Client: The target is a SAM-dependent methyltransferase from Actinomycetes, possibly one domain of it: MDDDGPRGWGAPLHSAVLDVAAVGPGTRLLDLGCGTGRLARAAVDRGAAVTGVDLDADAVAQAAADVPGATFAVRHAQDPPPGPFDVVTAVQLLMHVADPVAVLRRAGRVGGVVVATVWGRDAECDLRVLQEALAARRPGRGPAVSEPARLRAMAERAGLAVERLDEVLVPFSYADEDELLQPLLATPVGRAAARRADPEGLRSTVLETLEPYRTGDGGYRLENLFRVLVARPA

The starting binder is a nanobody: EVQLVESGGGLVQPGGSLRLSCAASGYTISNYAMGWYRQAPGKGREFVAAIIWDGDTVYADSVKGRFTISRDNSKNTVYLQMNSLRAEDTAVYYCAALGLYIDFPYYWGQGTQVTVSS

Where does it sit?

Consultant: With each chain numbered sequentially, the binder's CDR2 meets target loop residues A136 to R138 and the helix from P188 to R196. Its CDR3 reaches target H96, W119, Q131 and P143. No experimental data support these structures or binding outcomes; all are predictions.

Client: The first design has Y32→I and Y107→N. Binder Y32 grazes target R137, R141 and G142, while Y107 hydrogen-bonds to the target's A144 backbone. Any binding benefit?

Consultant: No predicted benefit, no harm, so the start remains the running best. The binder shifts, with I32 against target R137 and N107 skimming target M95 to A98. Neither tyrosine seems essential.

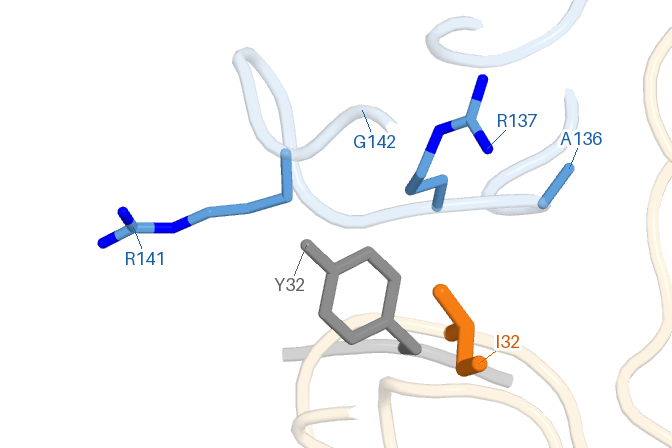
Y32→I near target R137, R141 and G142, with the old side chain gray, the new one orange and target residues blue. The close-ups each come from a single predicted structure, whose polar contacts are dashed; a bond that most other predictions lack is treated as absent in the text.

Client: In CDR3, P105 makes a backbone hydrogen bond to target H96. After P105→H, does binding go down?

Consultant: No, predicted binding goes up, and H105 is kept. It only brushes target M95, but binder L100 gains contact with target L130, L184 and V189. Removing the rigid proline may let the loop settle against that hydrophobic patch.

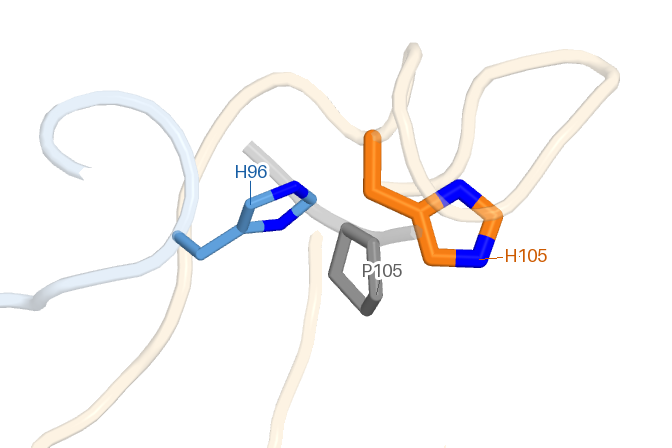
P105→H beside target H96.

Client: G99 in CDR3 lightly touches target Q131 and V189. With G99→K, would the binder hold on more firmly?

Consultant: No, far less firmly in the prediction, so glycine stays. K99 hardly reaches target M95, the binder moves, and its contacts with target V189, T187 and L127 suffer. The loop probably needs glycine's small size or flexibility.

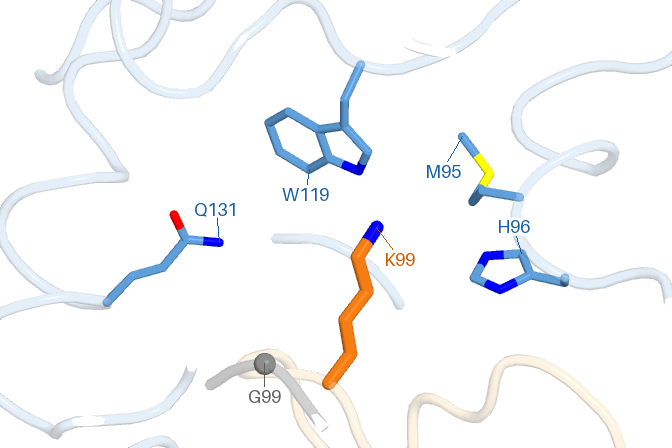
G99→K with target M95, H96, W119 and Q131.

Client: Next come W53→I in CDR2 and I102→K in CDR3. W53 rests on target A135 and A136; I102 has a backbone hydrogen bond to target D4. Is this a worse binder than the running best?

Consultant: No, it is predicted to bind better, and both mutations carry forward. I53 lies against target A135 and R138, bonding backbone to backbone with A135, while K102 grazes target D56 and H96. Binder S30 and N31 also engage target R138. A closer fit to that loop may help, though neither mutation can be credited alone.

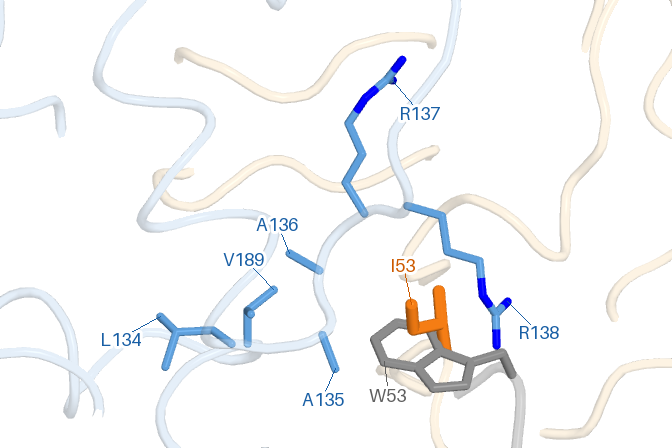
W53→I with target L134 to R138 and V189.

Client: Binder L100 nestles among target L127, L130, Q131, L134 and L184. Summarise the binding consequence of L100→H.

Consultant: Greatly reduced binding is predicted, so leucine stays. No reliable placement emerges, leaving the new contacts unknown. A polar ring presumably suits this leucine-rich patch poorly.

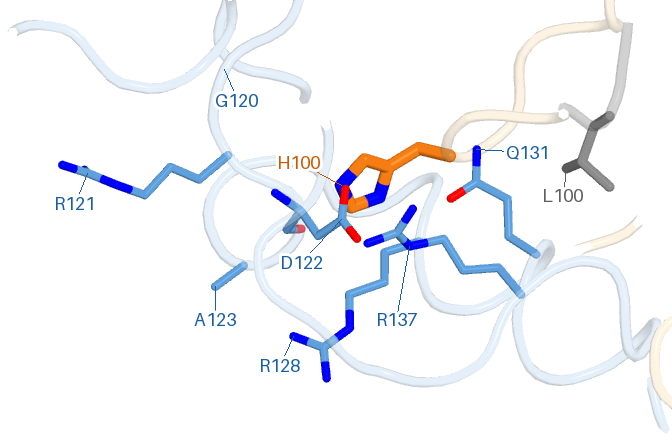
L100→H laid onto the earlier design's pose, with target R121, R128, Q131 and R137.

Client: Y101 in CDR3 lies against target D4, G5, L184 and T187. Any binding benefit from Y101→R?

Consultant: None. It is a large predicted liability and is dropped. R101 forms a salt bridge with target D4 and touches P183, but leaves L184 and T187, while binder I52 loses target A135 and A193. The charge pair apparently cannot replace the ring's packing.

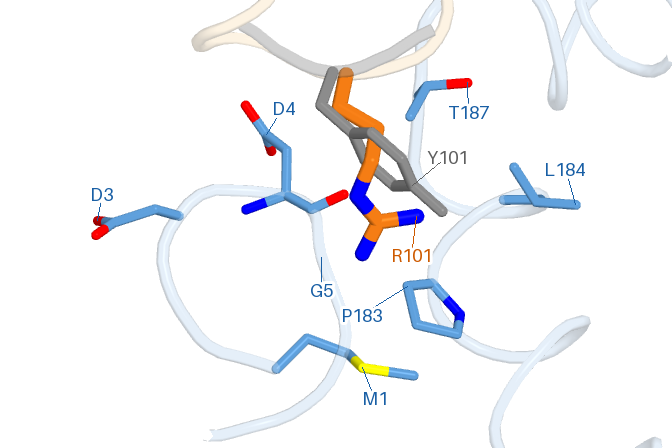
Y101→R with target D4, P183, L184 and T187.

Client: And after Y101→S, replacing that same tyrosine, does binding go down?

Consultant: Yes, predicted binding goes down, so tyrosine stays. S101 keeps only target D4, and binder I52 again loses contacts. Serine is probably too short to stand in for the ring.

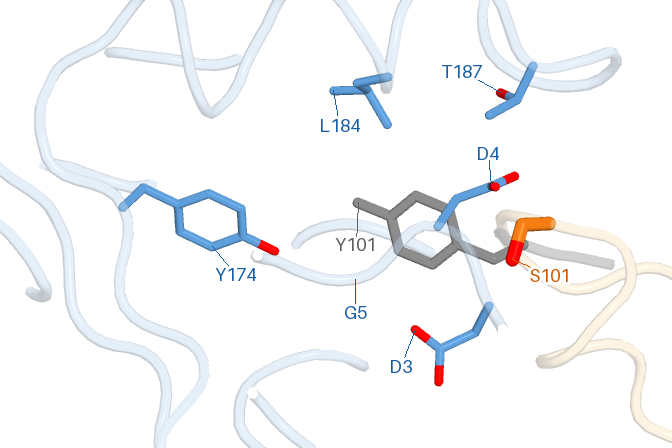
Y101→S with target D4, G5, L184 and T187.

Client: Another design pairs Y101→H with D54→Y in CDR2, where D54 has a salt bridge and a backbone hydrogen bond to target R196. Would it hold on more firmly?

Consultant: No, about as firmly as before in the prediction, and neither is kept. Y54 rests on target A135 and R196, and H101 hydrogen-bonds to target D4. These contacts may offset the lost ones, or one mutation may mask the other.

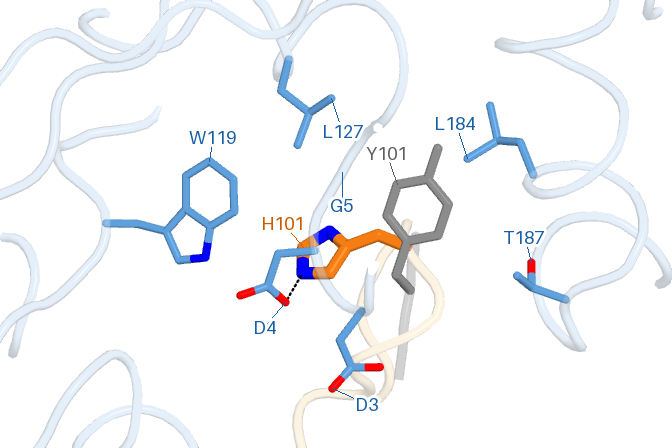
Y101→H with target D4, G5, L184 and T187.

Client: Now take L100→W and Y107→H. L100 occupies the target's leucine patch, and Y107 leans on target P143. Is this worse than the running best?

Consultant: Yes, it is predicted to bind far worse, and both are dropped. W100 touches target L127 and hydrogen-bonds to Q131 but loses L130, L134 and L184. H107 scarcely meets target P143. Tryptophan may fit the patch badly, although H107 could share the blame.

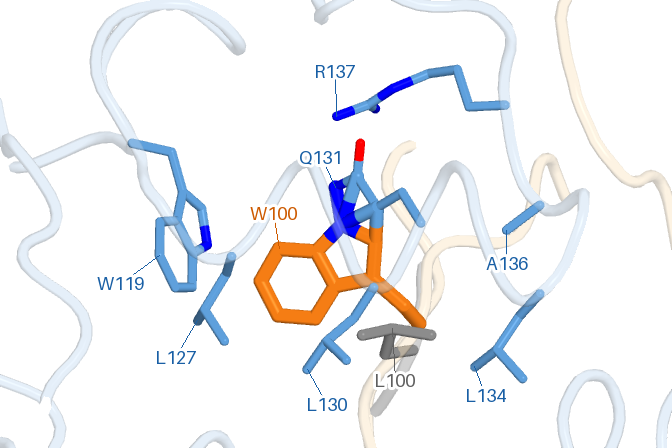
L100→W with target L127, L130, Q131 and L134.

Client: Y32 in CDR1 now sits against target R137. What is the binding consequence of Y32→F?

Consultant: Essentially unaltered predicted binding, so the running best stands. F32 keeps that contact, suggesting the hydroxyl adds little.

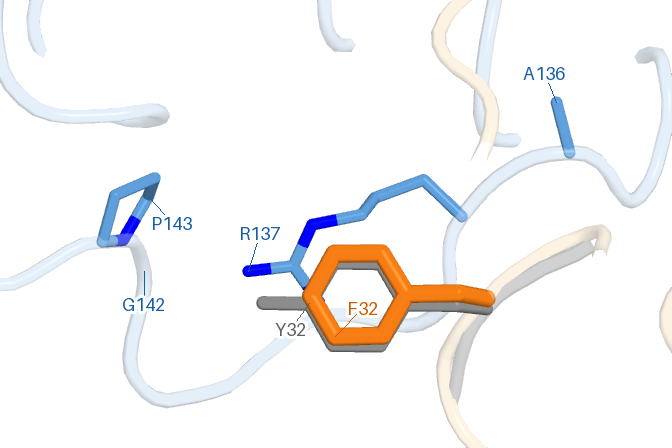
Y32→F with target A136, R137, G142 and P143.

Client: Binder I53 touches target A135 and R138, with a backbone bond to A135, and binder L98 touches target V189. Any benefit from I53→W with L98→A?

Consultant: None. The pair is a severe predicted liability and is discarded. There is no trustworthy pose to explain it. Earlier designs accommodate W53, which casts suspicion on shortening L98, but that mutation is not isolated.

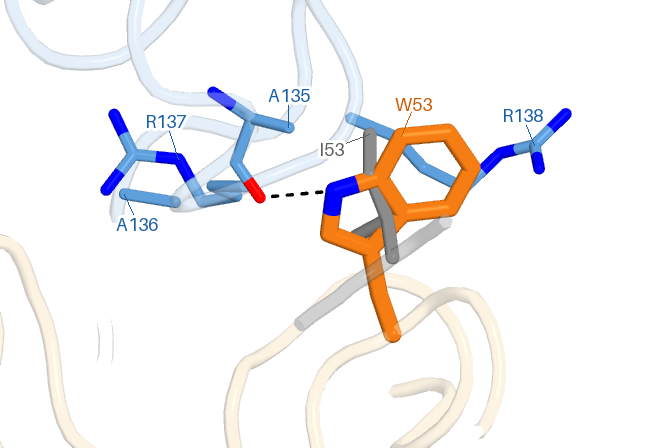
I53→W with target A135 to R138.

Client: S30 in CDR1 has a backbone hydrogen bond to target R138, and Y101 still meets target D4, G5, L184 and T187. After S30→W with Y101→R, does binding go down?

Consultant: Yes, predicted binding falls sharply, and neither is kept. The binder cannot be placed with confidence. Y101→R is very damaging alone, so this says little about W30.

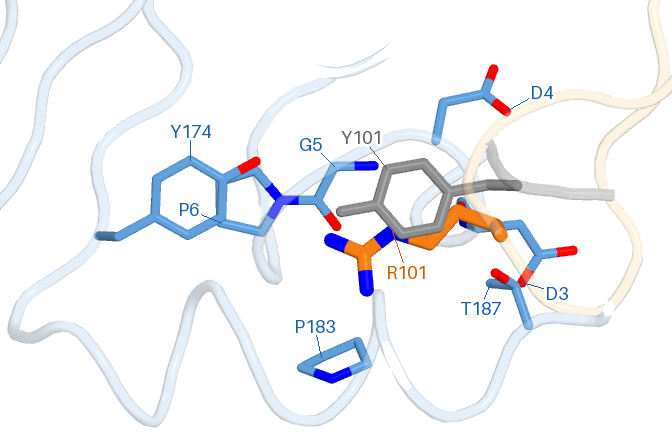
Y101→R with target D4, G5, P183 and T187.

Client: Consider D54→W and D103→F. Binder D54 pairs with target R196. D103 in CDR3 has a backbone hydrogen bond to target H96 and lies against target D4, also negative. Would the binder hold on more firmly?

Consultant: Yes, more firmly by prediction, and this becomes the running best. W54 spreads over target L134, A135, A193 and R196. F103 contacts target D4, W9, W119, L127 and F172, with a backbone hydrogen bond to D4. Covering hydrophobic surface and relieving charge repulsion are plausible reasons, but each mutation's share is unknown.

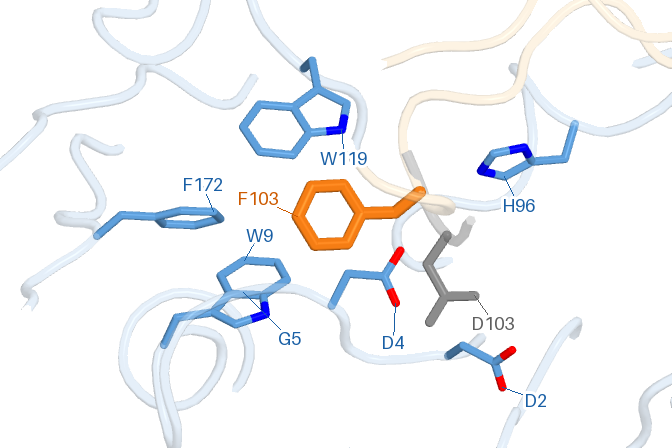
D103→F with target D4, W9, H96, W119 and F172.

Client: N31 in CDR1 lies against target R138, with a backbone-to-backbone hydrogen bond and another besides. Is the binder worse after N31→M?

Consultant: No, it is expected to bind about the same, and N31 stays. M31 retains the packing and backbone bond, so the other bond looks dispensable.

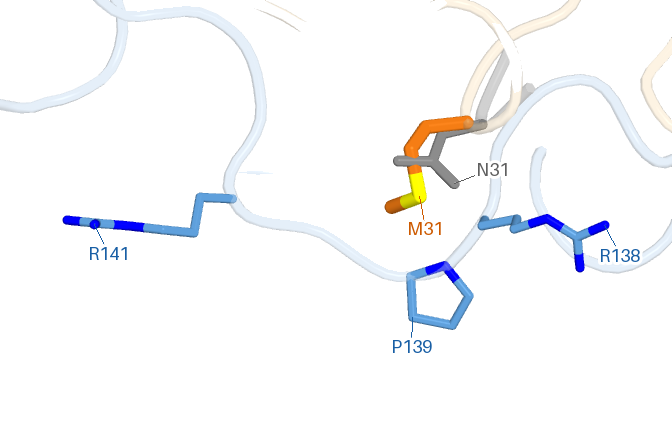
N31→M with target R138, P139 and R141.

Client: That mutation beside target R138 also comes with Y106→V in CDR3, where Y106 touches target M95, H96 and P143. Summarise the consequence of N31→M plus Y106→V.

Consultant: Little change in predicted binding, so neither is adopted. M31 sits as before, and V106 keeps target M95 and P143 but loses H96. A smaller hydrophobic side chain seems adequate there.

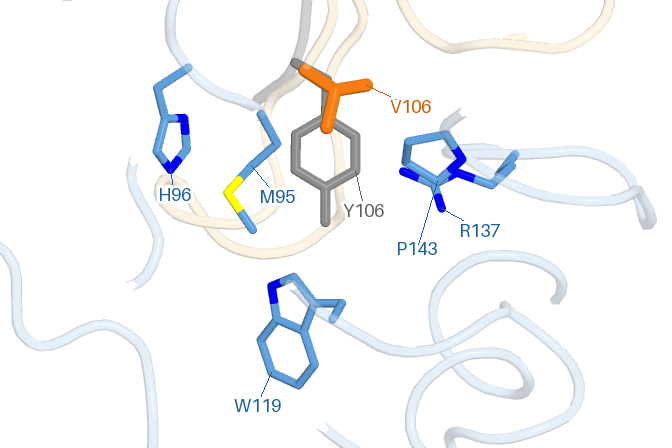
Y106→V with target M95, H96 and P143.

Client: Binder Y101 now touches only target D4, while F103 lies among target W9, W119, L127 and F172. Any benefit from Y101→F with F103→V?

Consultant: No benefit and no harm are predicted, so the running best stands. V103 gives up that cluster and makes a backbone hydrogen bond to target H96, while F101 adds target L127, L184 and T187. One position's gain may balance the other's loss.

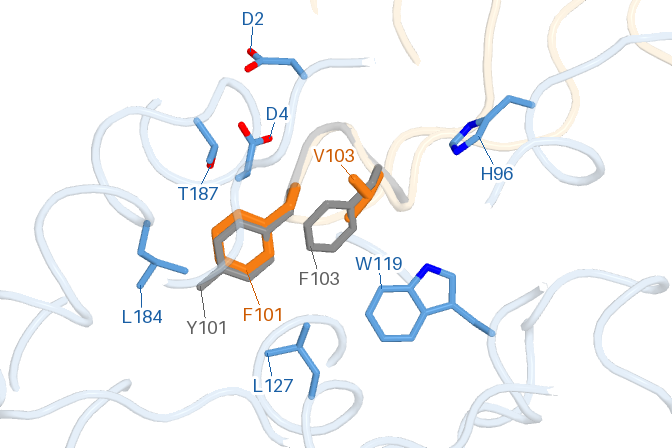
F103→V and Y101→F with target D4, H96, W119, L127, L184 and T187.

Client: Which design is best overall?

Consultant: The one carrying W53→I, D54→W, I102→K, D103→F and P105→H. It is predicted to bind far better than the start, with a confidently modelled interface.

Its sequence is: EVQLVESGGGLVQPGGSLRLSCAASGYTISNYAMGWYRQAPGKGREFVAAIIIWGDTVYADSVKGRFTISRDNSKNTVYLQMNSLRAEDTAVYYCAALGLYKFFHYYWGQGTQVTVSS

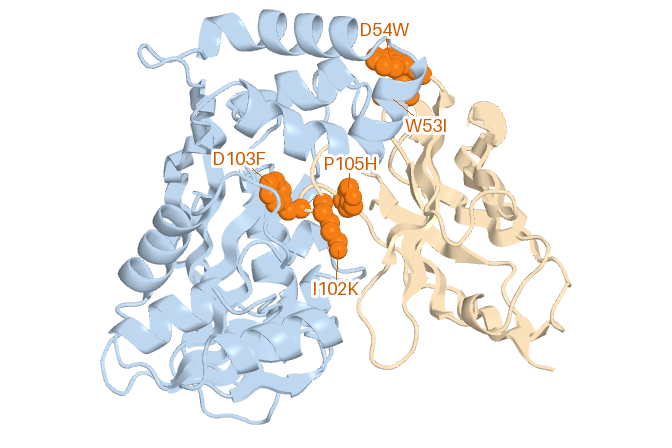
The whole final complex, with the target pale blue, the binder pale orange and side chains that differ from the start as orange spheres.

Client: What does this target want from a binder?

Consultant: The predictions favor hydrophobic contact from CDR3: leucine at 100 against target L130, L134, L184 and V189, a ring at 101, and glycine at 99. Histidine is preferred to proline at 105. Phenylalanine at 103 reaches the target's aromatic cluster, though valine is tolerated alongside F101.

In CDR2, they favor isoleucine at 53 and tryptophan at 54 around target A135, with the caveat that these arrive paired with K102 and F103 respectively. Binder D56 retains a salt bridge to target R196, and binder positions 31, 33 and 53 bond to the backbone of the target's A135 to R138 loop. The side chains at binder positions 31, 32 and 106 have some latitude.

They argue against lysine at 99, histidine at 100, and arginine or serine at 101, even where a salt bridge results. Tryptophan at 100 and alanine at 98 are also suspect, though each appears only with another mutation.